Client: A lone arginine stands out in the largely hydrophobic, helical site on our target, a bacterial HTH arsR-type domain-containing protein. The binder is an 86-residue minibinder.

The target sequence is: MDAIQTVKALGALAHETRLSVFRMLVQAGPEGLTPGVIAETLEMPAPPLSFHLKELTQAGLIVARPEGRKIHYSANFTAMNELVGYLTENCCGGQACEVDAAGAACC

The starting design is: SPAIERLAARMRAEFARMVTAMRDKFAELDENFEAAARKAGLDSPKDVREMRELQRTAETALEGLISLLRILLEQEIARRRAADAQ

Predicted structure:
């Protein structure tokens, strides 16, 4: 991940709704959530939510996975780790920090 | 248990260092934005304006990411305390 990709990823999170969606999906873990559950939890209409999910997917921060007739979204922890790794590359003599669903590990 | 509280304190100290590193790197990126855009081939006046706008909002997003990571940290500490209490 380079500087421009980092700014684009942070830019995708620079919206109250998109940050809330990303947080929900990080906390939901690998199983993720359906758009219906997300919309109900955030109390928002489906069309604005679909736009935000598209923006997060295009930024590589979430992944859509078809499961039968439903689509599940989950957080892309590889992308999250790349983002955190870039932001922490100067920590502890060049050691990058890592993050997963269980928490952060850093110098 | 004293051992678990020492572990929690160490985990929080490591997290604080991570946050400092993240903020410092973002400040470096912010200072060098024009050079980074040029390296990526985004040097038209329109491209620079769009990237600068994203950069202005990205600091808020960085703090949102830090807040999310803190929630994950505290959940992990709570989980370890529960496991230790058994």
């Amino acid at each position: 991940m380079d500087a421009i990709q980092t700014v684009k990823a942070l830019g995708a999170l620079a919206h109250e709704t998109r940050l809330s969606v990303f947080r929900m999906l990080v906390q939901a873990g690998p199983e993720g959530l359906t758009p219906g559950v997300i919309a109900e939890t955030l109390e928002m209409p489906a069309p604005p939510l679909s736009f935000h999910l598209k923006e997060l997917t295009q930024a590589g921060l979430i992944v859509a996975r078809p499961e039968g007739r439903k689509i599940h979204y989950s957080a892309n922890f590889t992308a999250m780790n790349e983002l955190v790794g870039y932001l922490t590359e100067n920590c502890c003599g060049g050691q990058a920090c890592e993050v997963d669903a269980a928490g952060a590990a850093c110098c | 248990s004293p051992a678990i509280e020492r572990l929690a304190a160490r985990m929080r100290a490591e997290f604080a260092r991570m946050v400092t590193a993240m903020r410092d790197k973002f400040a470096e990126l912010d200072e060098n934005f024009e050079a980074a855009a040029r390296k990526a081939g985004l040097d038209s006046p329109k491209d620079v304006r769009e990237m600068r706008e994203l950069q202005r909002t990205a600091e808020t997003a960085l703090e949102g990411l830090i807040s999310l990571l803190r929630i994950l940290l505290e959940q992990e500490i709570a989980r370890r305390r529960a496991a230790d209490a058994q």

Consultant: Every structure and binding effect here is computed from modelled interfaces rather than measured.

Client: Should a mutant with L62->W and L68->E, both in the binder's second helix, bind worse than the start?

Consultant: Yes, it is predicted to bind worse, so the start stays. One leucine gains bulk and the other becomes charged, but neither design has a reliable pose, so contacts cannot explain the loss.

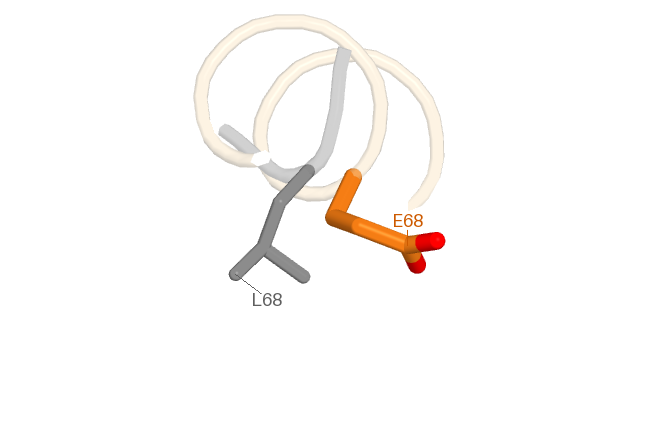
L68->E is shown with the old binder overlaid on the new pose, the old side chain gray and the new orange, while target residues, otherwise blue, are too distant to appear. Each close-up shows one of several predicted models, with close polar atoms joined by dashes; a bond that most other predictions lack is treated as absent in the text.

Client: After E76->L in the second helix, is binding more or less avid?

Consultant: Less avid, the prediction suggests, so we keep E76. A charge gives way to a hydrophobic side chain, but the pose remains too uncertain to interpret.

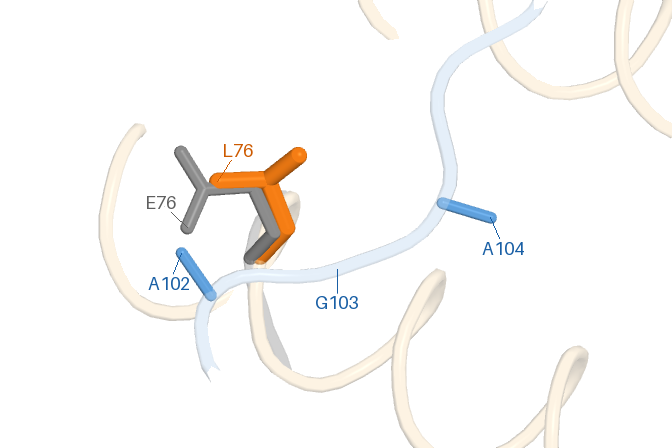
E76->L is shown with target A102, G103 and A104.

Client: What does A61->R, in the same helix, do to complex formation?

Consultant: Complex formation is predicted to be disfavoured, and alanine stays. A long, charged side chain may fit poorly here, though there are no dependable contacts to check.

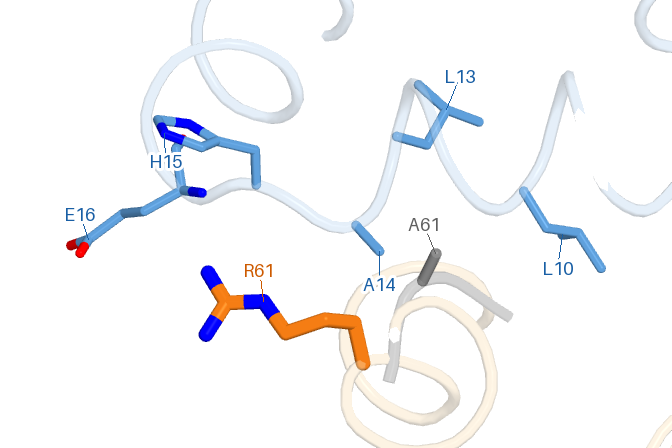
A61->R is shown with target L10, L13, A14, H15 and E16.

Client: Should L72->M, further along that helix, weaken binding?

Consultant: No, predicted binding is about the same, so we keep leucine. Both side chains are hydrophobic and similar in size, and neither design settles into a clear pose.

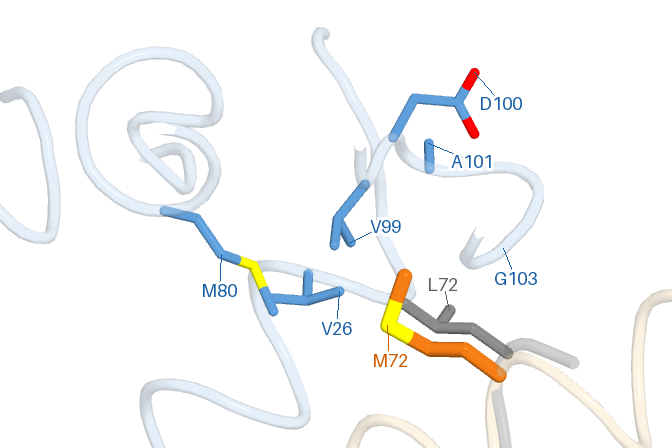
L72->M is shown with target residues including V26 and M80.

Client: Does the A61->I mutant bind more or less avidly?

Consultant: Less avidly, by prediction, and it is dropped. The pose is again uncertain, but charged arginine and hydrophobic isoleucine both lose to alanine, which suggests that size is the problem.

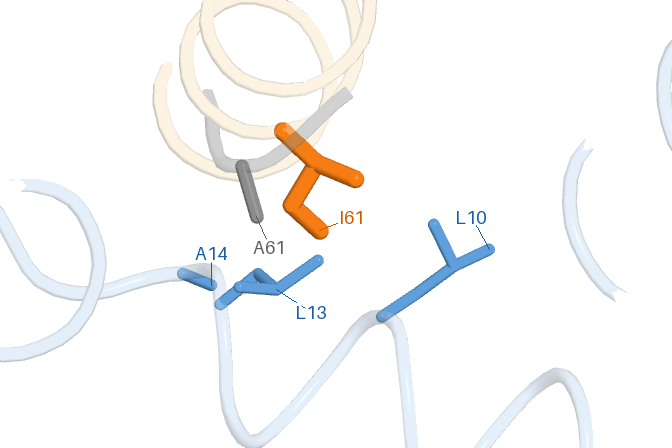
A61->I is shown with target L10, L13 and A14.

Client: What do you predict for I71->D in the second helix?

Consultant: Complex formation is predicted to be favoured, making this the best design so far. The isoleucine version has no reliable pose, whereas D71 forms a salt bridge with the target's arginine, R23. A carboxylate can pair with that positive charge as isoleucine cannot, which plausibly helps fix the binder in place.

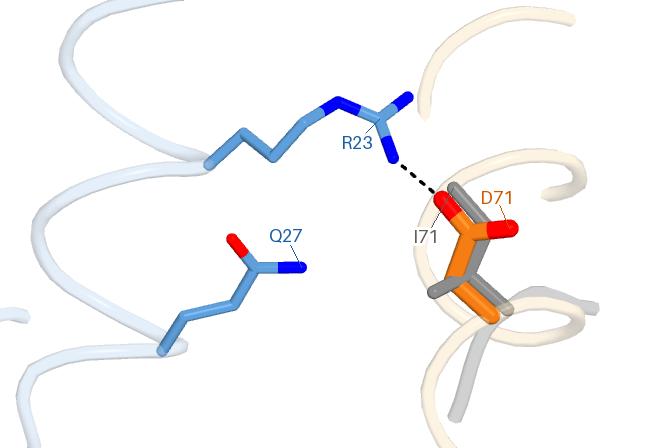
I71->D is shown with target R23 and Q27.

Client: With D71 carried forward, should Q75->E bind worse?

Consultant: No, it is expected to bind about equally, and Q75 stays. On the second helix, glutamine only grazes target Q27, while glutamate hydrogen-bonds to it. The new bond may merely repay the cost of taking those polar groups away from water.

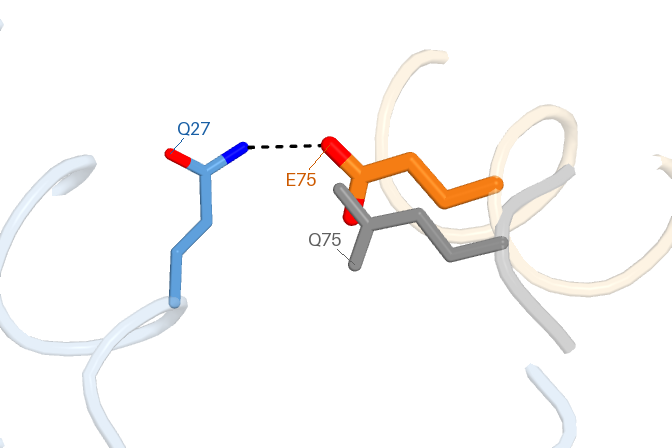
Q75->E is shown with target Q27.

Client: After R17->N in the first helix together with A61->L, is binding more or less avid?

Consultant: Far less avid in the prediction, so both are dropped. Beforehand, binder R17 hydrogen-bonds to the backbone of target C107, and binder A61 rests against target L10, L13 and A14. Afterwards there is no trustworthy pose. Crowding at 61 would fit the earlier mutants, but losing the arginine could also contribute.

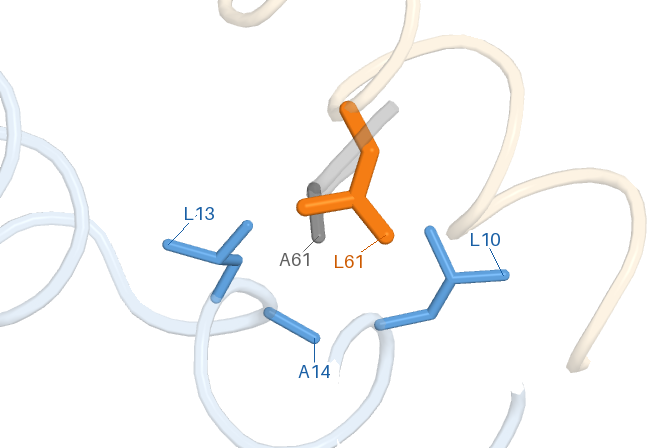
A61->L is shown with target L10, L13 and A14.

Client: How does E14->R, in the first helix, affect complex formation?

Consultant: It is predicted to favour it, and this becomes the best design so far. Glutamate has no lasting target contact, and arginine just brushes A105 in a target loop. So light a touch explains little, and removing the negative charge may matter more.

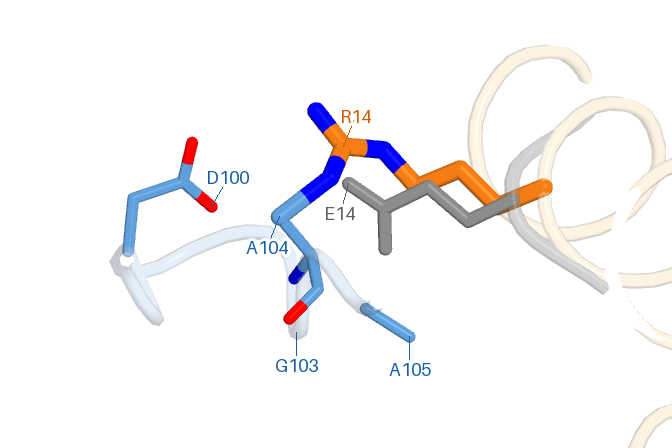
E14->R is shown with target D100, G103, A104 and A105.

Client: Should R80->L, late in the second helix, bind worse than that design?

Consultant: No, predicted binding is about the same, and R80 stays. Neither side chain keeps hold of the target, which probably explains the indifference.

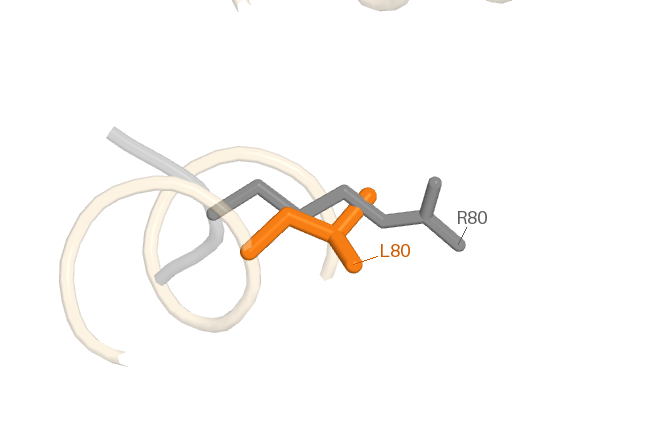
R80->L is shown with no target residue near enough to draw.

Client: Do L72->M and A83->E together make binding more or less avid?

Consultant: Apparently neither; modelled binding looks unchanged, so we take neither substitution. Leucine and methionine at 72 both lie against target V26, so either seems to supply the hydrophobic contact. Binder position 83, also in the second helix, makes no consistent contact in either form.

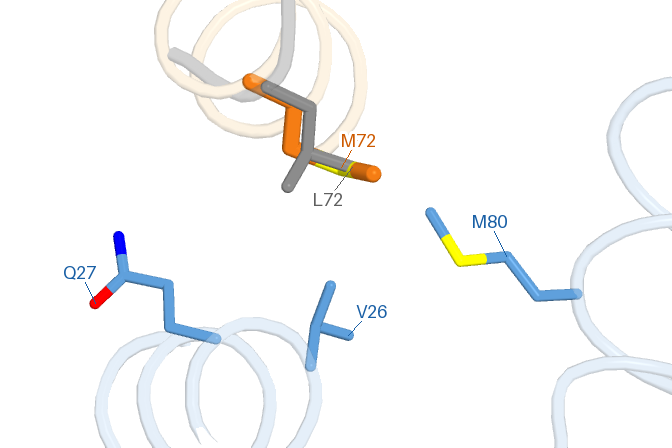
L72->M is shown with target V26, Q27 and M80.

Client: What is the outcome of F26->Q in the first helix with L62->F in the second?

Consultant: Complex formation is predicted to be strongly disfavoured, and the pair is dropped. Binder F26 sits against target L10, while binder L62 lightly touches target L10 and L87. The mutant loses any reliable pose. Polar glutamine may remove hydrophobic cover from L10, or the new ring may crowd it, but the effects cannot be separated.

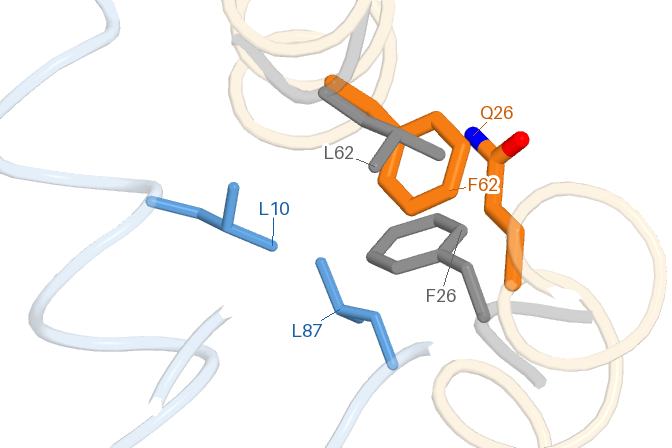
L62->F and F26->Q are shown with target L10 and L87.

Client: Should M18->K in the first helix, combined with A61->G, bind worse than the best design so far?

Consultant: No, it is predicted to bind far better, and both are carried forward. Binder M18 skims target V84 and T88, whereas K18 skims T88 and C107. At 61, alanine's packing against target L10, L13 and A14 becomes a light touch with glycine.

Elsewhere, binder T60 and L62 now pack against target A14 and L10 respectively, while binder A40 and M51 lose their contacts with target I4 and K8. Glycine usually costs helix stability, but removing the methyl group may let its neighbours settle closer to the target. That fits the losses with larger residues at 61, although neither substitution is tested alone.

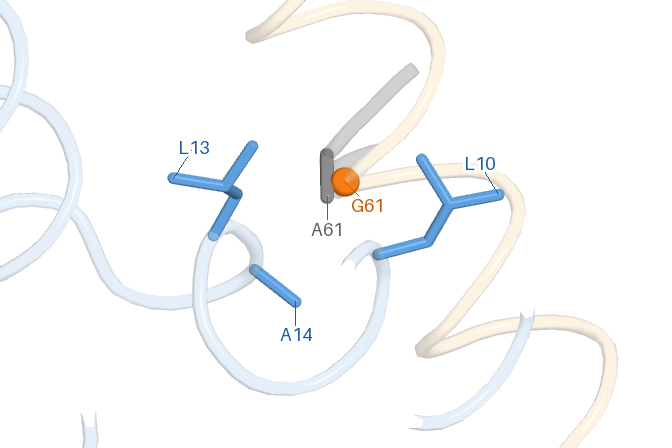
A61->G is shown with target L10, L13 and A14.

Client: After F33->M in the first helix and L65->M in the second, is binding more or less avid?

Consultant: Neither, according to the prediction, so the pair is not kept. At 33, packing against target V7 fades to a slight touch. At 65, methionine retains leucine's contact with target L83 and adds L13, while binder T57 gains target G11. The gains and the loss may offset each other.

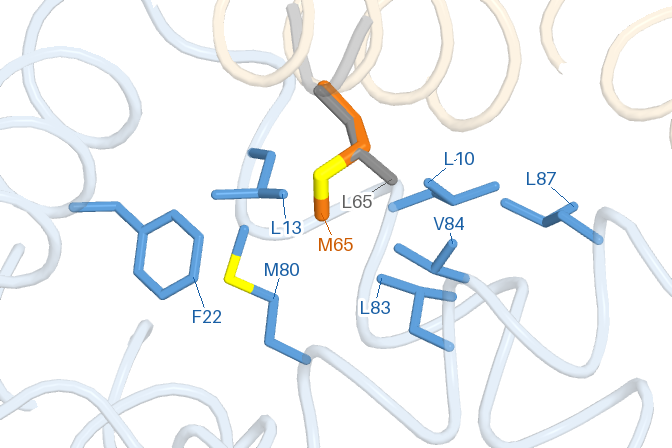
L65->M is shown with target residues including L13 and L83.

Client: What does K39->R, in the first helix, do to complex formation?

Consultant: It is predicted to leave it unaffected, and K39 stays. The positive charge is conserved, and neither residue steadily engages the target.

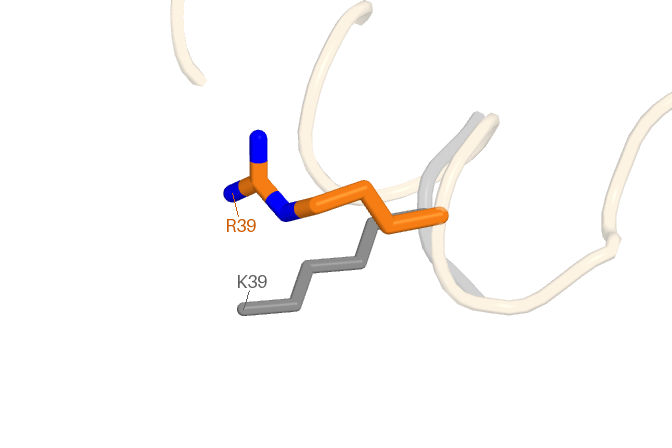
K39->R is shown with no target residue within drawing range.

Client: Should the R14->A mutant bind worse?

Consultant: No, it is expected to bind about as well, and R14 stays. Arginine now lies against target A105, whereas alanine only grazes A105 and C107. A hydrogen bond from binder E28 to target N90 also disappears. Since alanine suffices, the earlier gain at 14 probably owes more to losing glutamate than to gaining arginine.

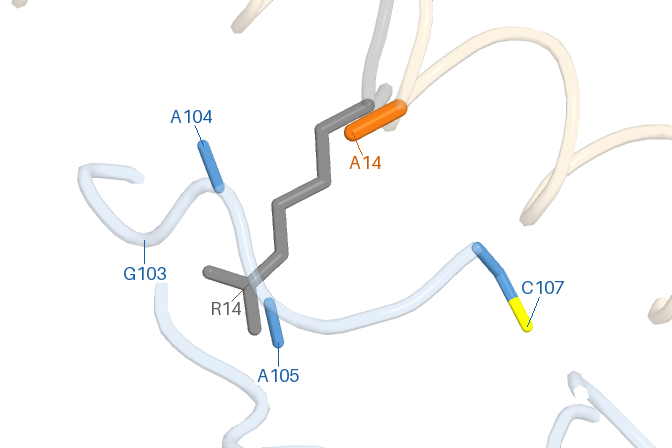
R14->A is shown with target G103, A104, A105 and C107.

Client: And after R14->K, is binding more or less avid?

Consultant: Predicted binding looks unchanged, so arginine remains. Lysine trades the contact with target A105 for packing against C107 and a hydrogen bond to its backbone. This target loop seems to accept several arrangements equally.

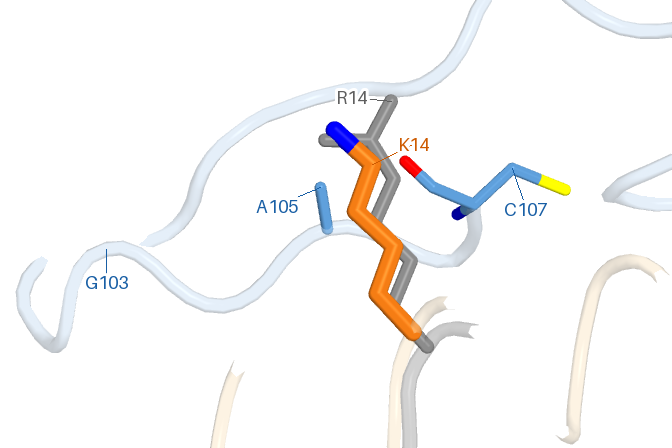
R14->K is shown with target G103, A105 and C107.

Client: What do you predict for S67->D in the second helix?

Consultant: Complex formation is predicted to be unaffected, and S67 stays. Serine and aspartate both make only glancing contact with target R23. Unlike D71, this aspartate forms no salt bridge, suggesting that an acid needs suitable geometry as well as proximity.

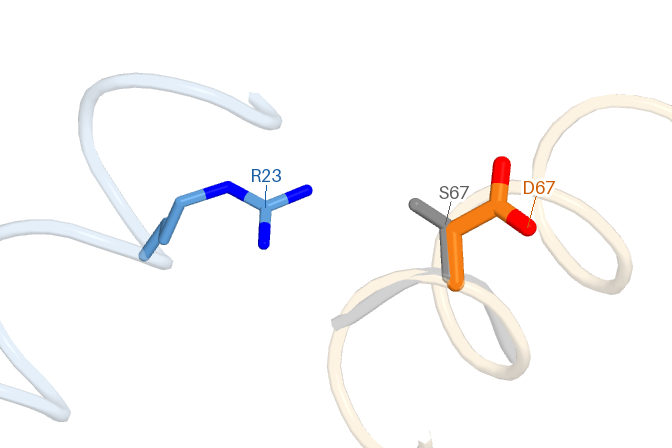
S67->D is shown with target R23.

Client: Should D30->F with F33->M, both in the first helix, bind worse than the best design so far?

Consultant: No, the mutant is predicted to bind better, and both are kept. Binder D30 has no stable target contact, but F30 packs against target V7, and M33 maintains the V7 contact that F33 makes. Two hydrophobic side chains about a helical turn apart now cover that valine. F30 is a plausible source of the gain, though no mutant isolates it.

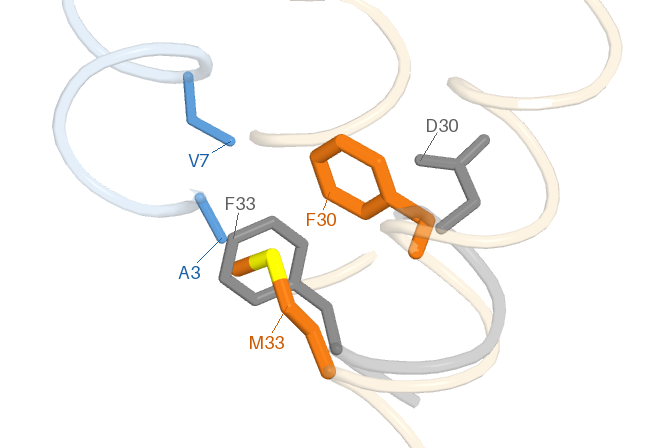
D30->F and F33->M are shown with target A3 and V7.

Client: Which design is best overall?

Consultant: It carries E14->R, M18->K, D30->F, F33->M, A61->G and I71->D. It has a confidently modelled interface and is predicted to bind far better than the start.

Its sequence is: SPAIERLAARMRARFARKVTAMRDKFAELFENMEAAARKAGLDSPKDVREMRELQRTAETGLEGLISLLRDLLEQEIARRRAADAQ

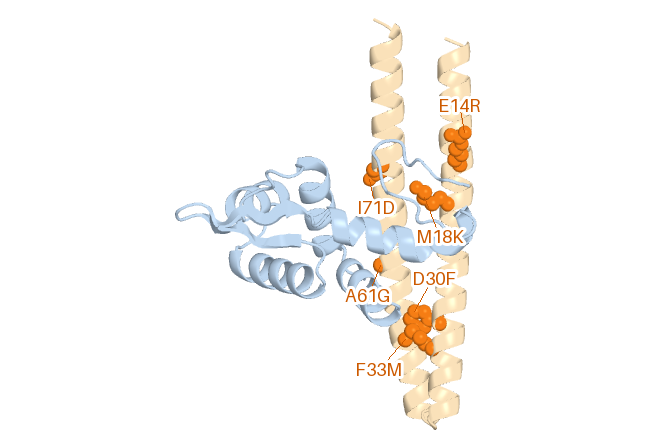
The whole final complex is shown with the target pale blue, the binder pale orange and side chains that differ from the start as orange spheres.

Client: What does this target want from a binder?

Consultant: The predictions favour a broad hydrophobic face on two helices, supported by a few well-placed polar contacts. On the binder's first helix, M22 meets target L87 and T88, F26 meets L10, L29 meets A3, and F30 and M33 share V7. On the second, T60 meets target A14, L62 meets L10, L65 meets L83, L68 meets F22 and R23, L69 meets V84, and leucine or methionine at 72 covers V26.

The best-supported polar choice is aspartate at binder 71, paired with target R23. Binder K25 also forms a salt bridge with target E89, and binder E28 hydrogen-bonds to target N90, though neither position is varied. The predictions favour glycine at binder 61, in company with lysine at 18, and arginine, lysine or alanine at 14.

They argue against bulk at 61, glutamate at 14, and an aromatic residue at 62 combined with a polar replacement for F26 or L68. Extra acids at binder 67 or 75, and the substitutions at noncontacting 39 or 80, bring no predicted gain.